Designing a nanobody against a polymer-forming cytoskeletal protein from Spirochaetota

Target: MSKTTITEIIESEIDTVLAEDIDFTGELKFSKSLMIKGKFDGKINADGHLFIGPNAHVKAEIKTGKLTCYGKIDGPVFAKERVELSKEAILNGDVTTPDIIIESGCKFNGRCIMDEKQQHTATSTQQQPNASQSSSTSKK

Starting nanobody, numbered sequentially rather than by an antibody scheme: QVQLVESGGGLVQPRGSLRLSCAASGFTLDGYLVSWYRQAPGKEREMVSTILNDVIIYNYSDSVKGRFTISRDNAKNTVYLHMNSLKPEDTAVYYCNAKRGSVNPWGQGTQVTVSS

Predicted complex (target, then binder):
Amino acid sequence: MSKTTITEIIESEIDTVLAEDIDFTGELKFSKSLMIKGKFDGKINADGHLFIGPNAHVKAEIKTGKLTCYGKIDGPVFAKERVELSKEAILNGDVTTPDIIIESGCKFNGRCIMDEKQQHTATSTQQQPNASQSSSTSKK
Amino acid sequence: QVQLVESGGGLVQPRGSLRLSCAASGFTLDGYLVSWYRQAPGKEREMVSTILNDVIIYNYSDSVKGRFTISRDNAKNTVYLHMNSLKPEDTAVYYCNAKRGSVNPWGQGTQVTVSS
């Protein structure tokens, strides 16, 4: 049996749903589950489970616990636990997460950094362009 | 009677603090997007912050970032705007708005004046 499928969106089970006509700019904070169906521009700084609906367009730096994306994201994603990209999803940006599911058909344009316990550089320099260090590049 | 009533405004010295209250009567704020807006003399009304449940949205493009926080008290059916380190540029009428679908009541506003 398969244990690696993306989470189905069931709106009645999601704590907060931002309707499709919502278009916010700013910083979004939450701790439980939240679905974006419309447009958001800015930063998302959360601990919970973020759902991006199929018609949503999120232009943001995203920090969350889990991400399940059916729509479009422009920007970097840091998911503490897991990222799930549906077959219809479009993600333009780098992803840092220990666990990722990408359905066939997804358009992912970026780098994926998977690190179970190493999410930061040993010494952060002030001129680091991104967190692109990979600890698992050795072959052989 | 469905209404929102803002309170807590007034005259305050620079670096002072105020807590604005937005109390709903005739309906509960559960499920409403509750926003604080402000309108300074000669300027357009701008959104300051929004809350829905435990979700907070800040307009961080303004000089209020890090000084204003929004919170909710469900038992009192009230949303607060906590304003710290106030500056003369924060002088404005502050409005509360609640939105759910087509329901979109506004308060009448509360004046905040920051003077030296």
């Amino acid at each position: 049996m398969s244990k690696t499928t993306i989470t189905e969106i069931i709106e009645s089970e999601i704590d907060t749903v931002l309707a499709e006509d919502i278009d916010f700019t700013g910083e979004l904070k939450f701790s439980k589950s939240l679905m974006i169906k419309g447009k958001f521009d800015g930063k998302i700084n959360a601990d919970g489970h973020l759902f991006i609906g199929p018609n949503a367009h999120v232009k943001a730096e995203i920090k969350t616990g889990k991400l399940t994306c059916y729509g479009k994201i422009d920007g970097p994603v840091f998911a503490k636990e897991r990222v799930e990209l549906s077959k219809e999803a479009i993600l333009n940006g780098d992803v840092t997460t220990p666990d990722i599911i990408i359905e066939s058909g997804c358009k992912f344009n970026g780098r994926c950094i998977m690190d179970e316990k190493q999410q930061h550089t040993a010494t952060s320099t002030q001129q680091q362009p991104n967190a692109s260090q990979s600890s698992s590049t050795s072959k052989k | 009677q469905v209404q929102l009533v803002e309170s807590g405004g007034g005259l305050v010295q620079p670096r002072g603090s105020l807590r604005l209250s937005c109390a709903a009567s005739g309906f509960t704020l559960d499920g409403y997007l509750v926003s604080w807006y402000r309108q300074a003399p000669g300027k357009e009304r701008e959104m300051v912050s929004t809350i829905l449940n435990d979700v907070i949205i800040y307009n961080y493009s303004d000089s209020v970032k890090g000084r204003f926080t929004i919170s909710r008290d469900n038992a009192k059916n009230t949303v607060y705007l906590h304003m710290n380190s106030l500056k003369p540029e924060d002088t404005a009428v502050y409005y509360c708005n609640a939105k759910r679908g087509s329901v979109n009541p506004w308060g009448q506003g509360t004046q905040v004046t920051v003077s030296s």

All structures and binding changes here were predicted by computation, not observed in experiments.

1. The CDR2 mutations D54Y and V55W were predicted to impair binding. They replaced a small acid and a small hydrophobic residue with bulky aromatics. Neither this mutant nor the starting design had a reliable pose on the target, so contacts could not explain the difference. The starting design remained the incumbent.

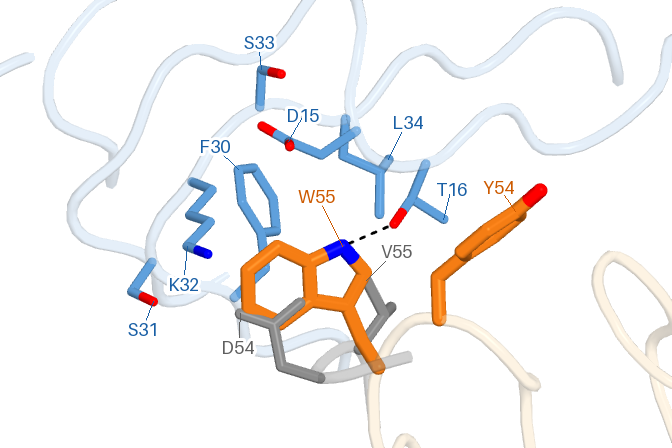
D54Y and V55W near target T16, F30, S31 and K32, with old side chains in gray, new ones in orange and target residues in blue. The close-ups each come from a single predicted structure, whose polar contacts are dashed; the text counts only contacts that most of the models share.

2. Predicted binding strength for the N53Q, D54M and V55L mutant was lower than for the incumbent. Each mutation lengthened a CDR2 side chain, and D54M also removed a charge. Again there was no dependable pose from which to read a cause, and the mutant was dropped.

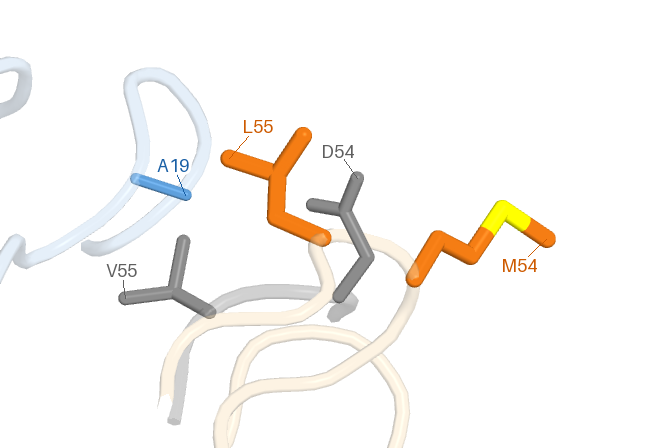
D54M and V55L near target A19, with the old binder overlaid on the new pose.

3. Versus the incumbent, the mutant carrying L52K and N53G was predicted to bind far better. A well-defined pose appeared, with CDR2 lying along the target's strands. The binder's K52 rested against target T16 and hydrogen-bonded to the backbone of V17, while G53 made no consistent contact. Lysine can do both jobs, since it has a greasy stalk and a hydrogen-bonding tip that leucine lacks. That made L52K the likelier contributor, though it was not tested alone. This mutant became the incumbent.

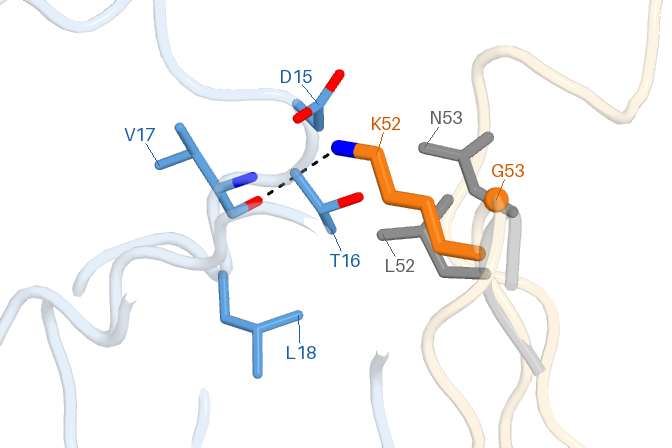
L52K and N53G beside target D15, T16, V17 and L18.

4. Predicted affinity for the D30S, K52R and Y58D mutant fell sharply, and the pose became uncertain. In the incumbent, D30 in CDR1 had no regular partner, K52 engaged target T16 and V17, and Y58 paired backbone to backbone with target E27. Arginine kept the charge at 52, but its broad, flat tip may not have fitted where lysine's did. With three mutations at once, that remained a guess.

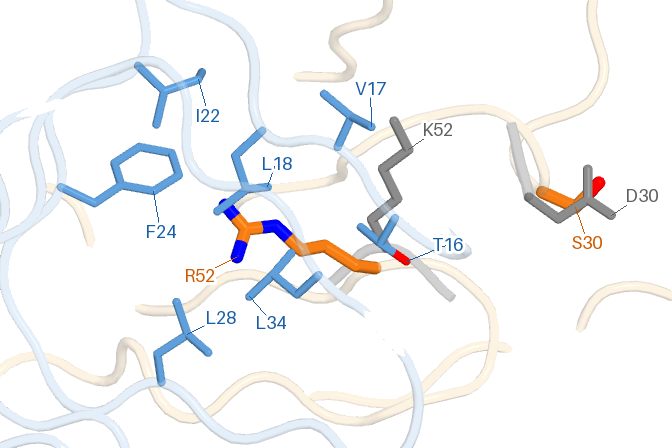
D30S and K52R overlaid on the incumbent's pose, near target T16, V17, L18 and I22.

5. With K52L and K99R in place, modelled binding was much weaker than for the incumbent, and no clear pose survived. Restoring leucine at 52 removed the side-chain donor for the target's V17 backbone. In CDR3, K99 had formed a salt bridge with target D21 and leaned on I22, an arrangement that arginine might have disturbed despite its matching charge. G53 was still present, so it was not enough to secure the pose.

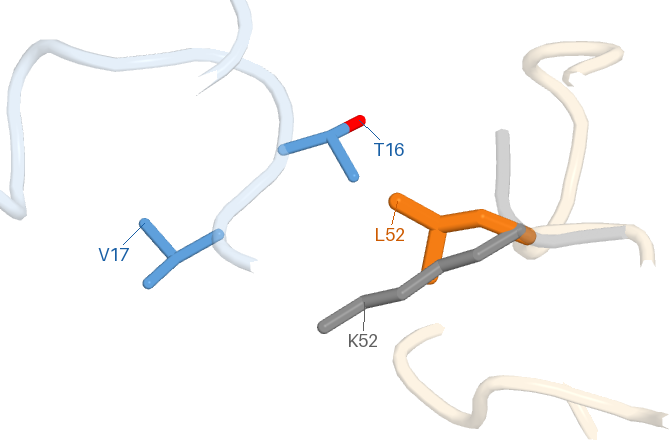
K52L overlaid on the incumbent's pose, beside target T16 and V17.

6. L33Y, V55Q and K99E together were expected to impair binding severely. The mutant could not be placed with confidence. The binder's L33, in CDR1, had sat against target I22 and F24, and V55 had nestled among target T16, L28, F30 and L34. Both mutations brought polar groups into largely hydrophobic surroundings, while K99E put an acid where a base had paired with target D21. Any of these could have been costly.

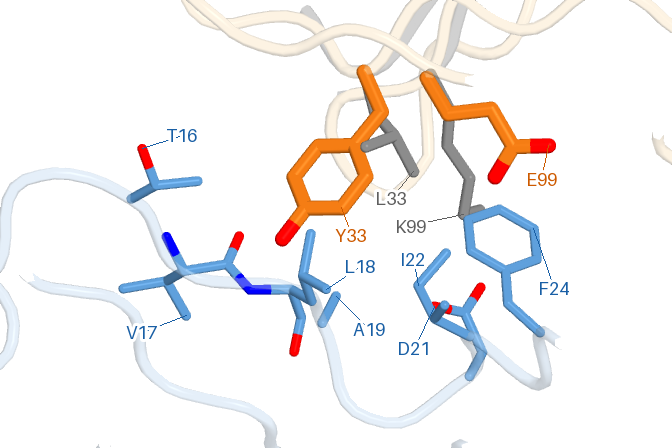
L33Y and K99E overlaid on the incumbent's pose, near target D21, I22 and F24.

7. Binding strength for the I56Y and Y58G mutant was computed to be far below the incumbent's. Both positions kept their backbone hydrogen bonds, 56 with target K29 and 58 with target E27, the kind of pairing that joins strands in a sheet. The losses came nearby, where the binder's D54 no longer rested on target K32 and V55 came away from target L28. Glycine is a poor strand former and may have loosened this stretch, although the larger tyrosine at 56 could also have shifted it.

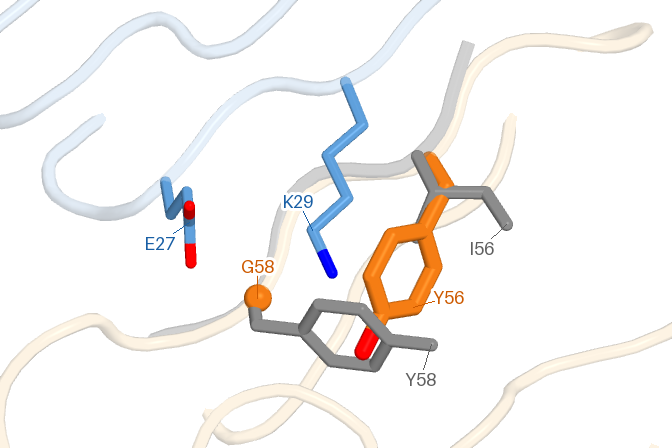
I56Y and Y58G opposite target E27 and K29.

8. Against the incumbent, the combination of S35E, Y58I and N59Y was expected to bind far worse. It had no trustworthy pose. The binder's S35 had only grazed target F24, N59 had brushed target T25 and G26, and Y58 had paired with the E27 backbone. Such light contacts need not mean spare room: glutamate next to a phenylalanine, or tyrosine close to the target's strand, may have been hard to accommodate.

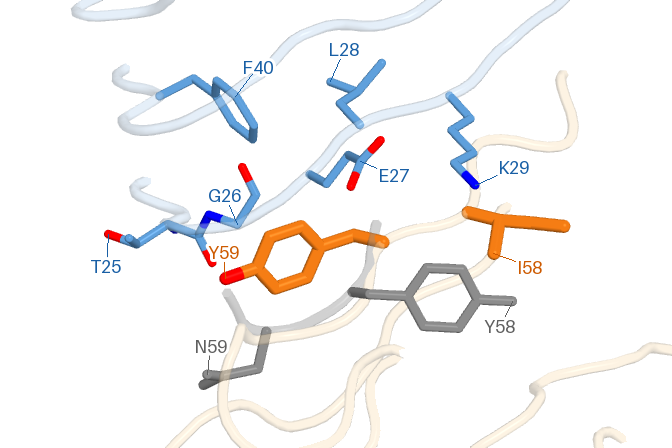
Y58I and N59Y overlaid on the incumbent's pose, near target T25, G26 and E27.

9. Predicted affinity for the K52R, I57P and Y58S mutant dropped steeply, and its placement was unresolved. The binder's I57 had pressed against target F24, L28 and F40, between the two residues that paired with the target's backbone. Proline lacks a backbone NH and tends to break strands, so it could have disrupted both packing and pairing. Arginine at 52 had now appeared twice in mutants without a clear pose, but never alone.

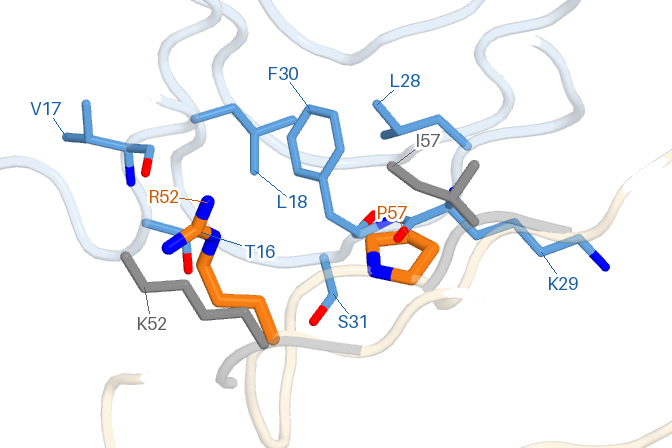
K52R and I57P overlaid on the incumbent's pose, near target T16, V17, L28 and K29.

10. With K52I and D54Q in place, binding was predicted to be much weaker than for the incumbent, and the pose was again in doubt. D54 had lain against target F30 and K32, hydrogen-bonding to the backbone of S31 and K32 and to the S31 side chain. A short carboxylate suits such a loop, where it can accept bonds from closely spaced donors. Glutamine is longer and neutral, and isoleucine at 52 could not donate a side-chain bond to target V17, so both polar anchors may have suffered.

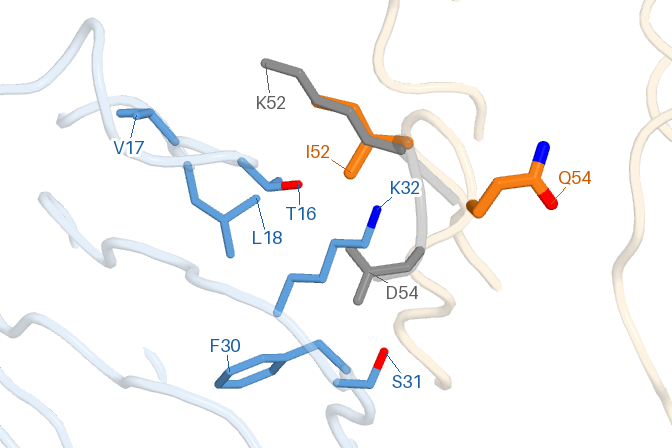
K52I and D54Q near target T16, V17, S31 and K32.

11. The CDR3 mutations R100E and V103F were predicted to improve binding. Neither position made lasting contact with the target before or after, and the neighboring K99 actually lost its packing against target I22. The contacts therefore did not explain the gain, which might have come from the loop's shape or the binder's overall charge. Both mutations were carried forward in the new incumbent.

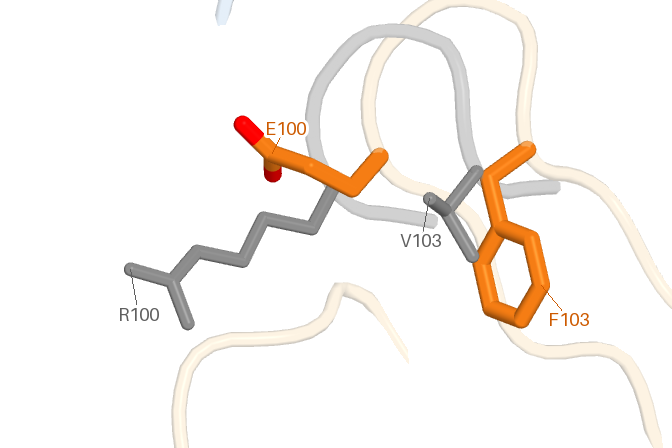
R100E and V103F, with no target residue near enough to be drawn.

12. Modelled binding strength for the G53N, I56V and Y58D mutant was higher than for the incumbent. G53 had only skimmed target T16, whereas the restored asparagine hydrogen-bonded to T16 and to the backbone of target D15. V56 and D58 preserved the backbone pairing with target K29 and E27. The framework residue Y60 gained contact with target T25, while I57 lost touch with target F40. The new hydrogen bonds were a plausible source of the gain, though the mutations were not separated. The result also suggested that K52 had driven mutant 3, and that Y58D had not been the main problem in mutant 4. This became the incumbent.

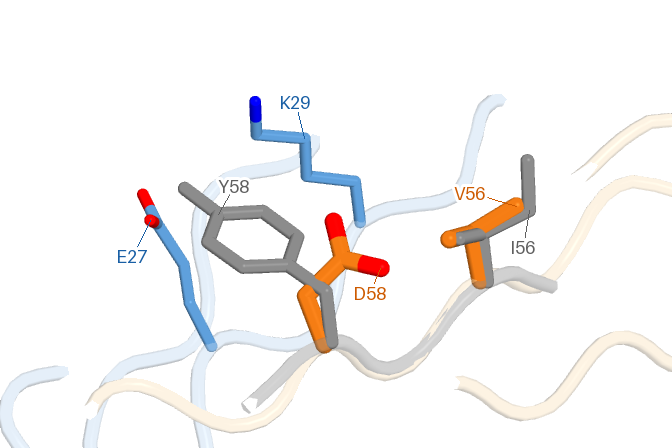
I56V and Y58D opposite target E27 and K29.

13. Compared with the incumbent, the D54G, V55Y and I57L mutant was predicted to bind far worse, with no settled pose. Glycine removed the carboxylate that had gripped the target's S31–K32 loop. Tyrosine may have been too large for the space V55 filled among target T16, L28, F30 and L34. Leucine kept position 57 hydrophobic but changed the shape presented to target F24 and L28.

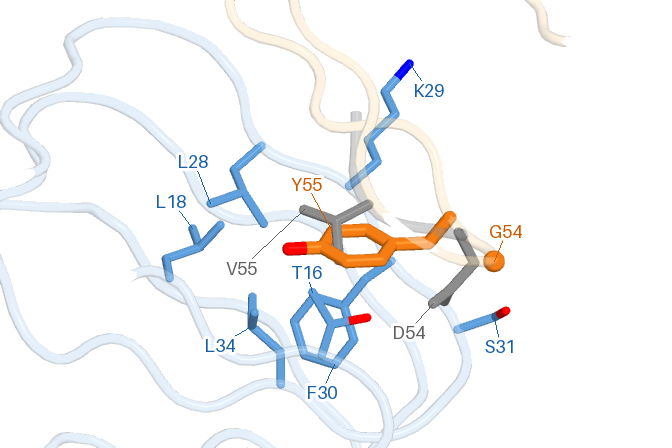
D54G and V55Y overlaid on the incumbent's pose, near target L28, F30, S31 and L34.

14. Predicted affinity for the L33V, N53H and V56S mutant went down a long way, and the pose was no longer reliable. Valine at 33 may have been too short to reach target F24 as leucine had. Histidine's ring may not have reproduced the bonds from N53 to target D15 and T16. Serine could in principle still pair with the target's K29 backbone, but it favors strands less than valine does.

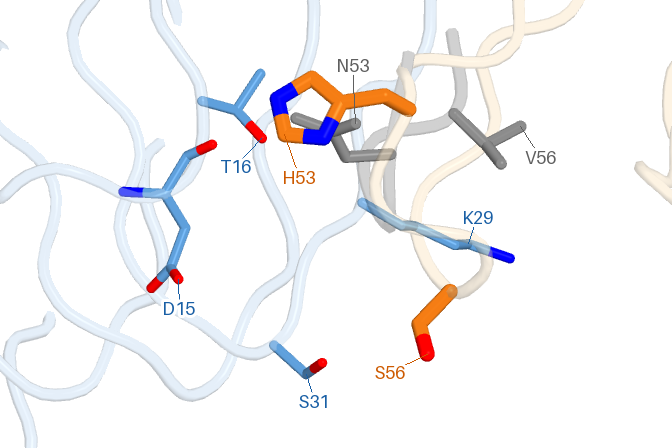
N53H and V56S overlaid on the incumbent's pose, near target D15, T16 and K29.

15. With D54E, V56H and K99H in place, computed binding was far weaker than for the incumbent, and no convincing pose emerged. Glutamate kept the charge at 54, but its extra carbon may have overshot the target's S31–K32 loop. Histidine at 99, shorter and mostly neutral, was likely a poor substitute in the salt bridge to target D21. V56H also removed a good strand former opposite target K29.

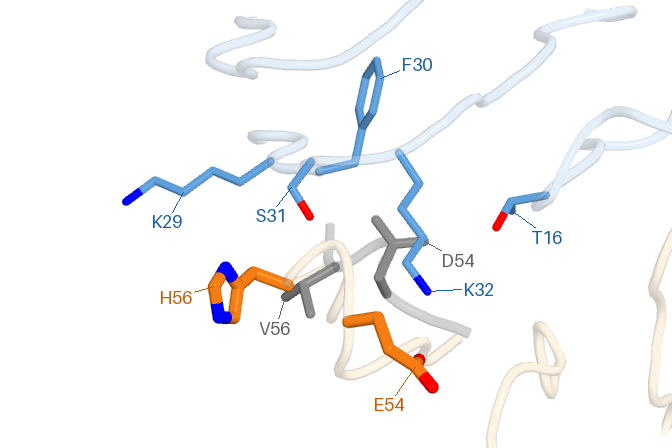
D54E and V56H near target K29, S31 and K32.

16. L33F, K52M and V56I were predicted to impair binding, though the pose held. The binder's F33 touched target T16, L18 and I22 instead of F24. M52 still lay against target T16 but lost the hydrogen bond to V17, showing that lysine was not strictly required for a pose. I56 kept the pairing with target K29, while Y60 lost contact with target T25. The missing bond and the shifted packing were both plausible costs, and the incumbent stayed.

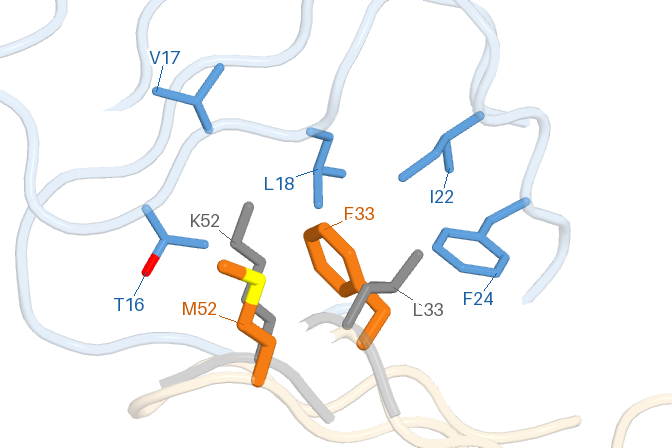
L33F and K52M near target T16, V17, L18, I22 and F24.

The best design overall was mutant 12, which had a confident pose and was predicted to bind far better than the start. It carried L52K, I56V, Y58D, R100E and V103F, with position 53 back to asparagine.

Final nanobody: QVQLVESGGGLVQPRGSLRLSCAASGFTLDGYLVSWYRQAPGKEREMVSTIKNDVVIDNYSDSVKGRFTISRDNAKNTVYLHMNSLKPEDTAVYYCNAKEGSFNPWGQGTQVTVSS

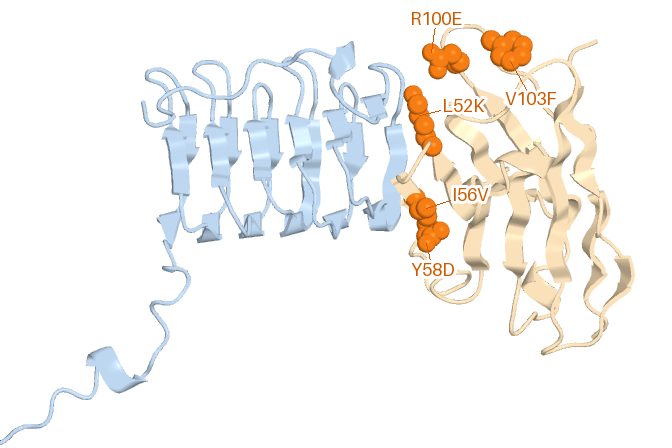
The final complex, with the target in pale blue, the binder in pale orange and side chains that differ from the start as orange spheres.

For this target, the predictions favored an interface carried by CDR2. At its start, they favored precisely sized polar side chains: lysine at 52 for target T16 and the V17 backbone, asparagine at 53 for target D15 and T16, and aspartate at 54 for the target's S31–K32 loop. Next came compact, branched hydrophobic residues, with V55 among target T16, L28, F30 and L34, and I57 on target F24 and L28. Positions 56 and 58 paired with target K29 and E27 through their backbones, and valine and aspartate served well there.

Around that core, the favored binder kept L33 and T50 against target F24, Y60 against target T25, G26 and G42, and K99 paired with target D21. E100 and F103 were favored as a pair without steady contact. The predictions argued against bulky or polar residues at 55, glycine or proline in the paired strand, and even conservative replacements of K52, D54 or K99. Since every mutant combined several mutations, these are warnings drawn from combinations rather than verdicts on single residues.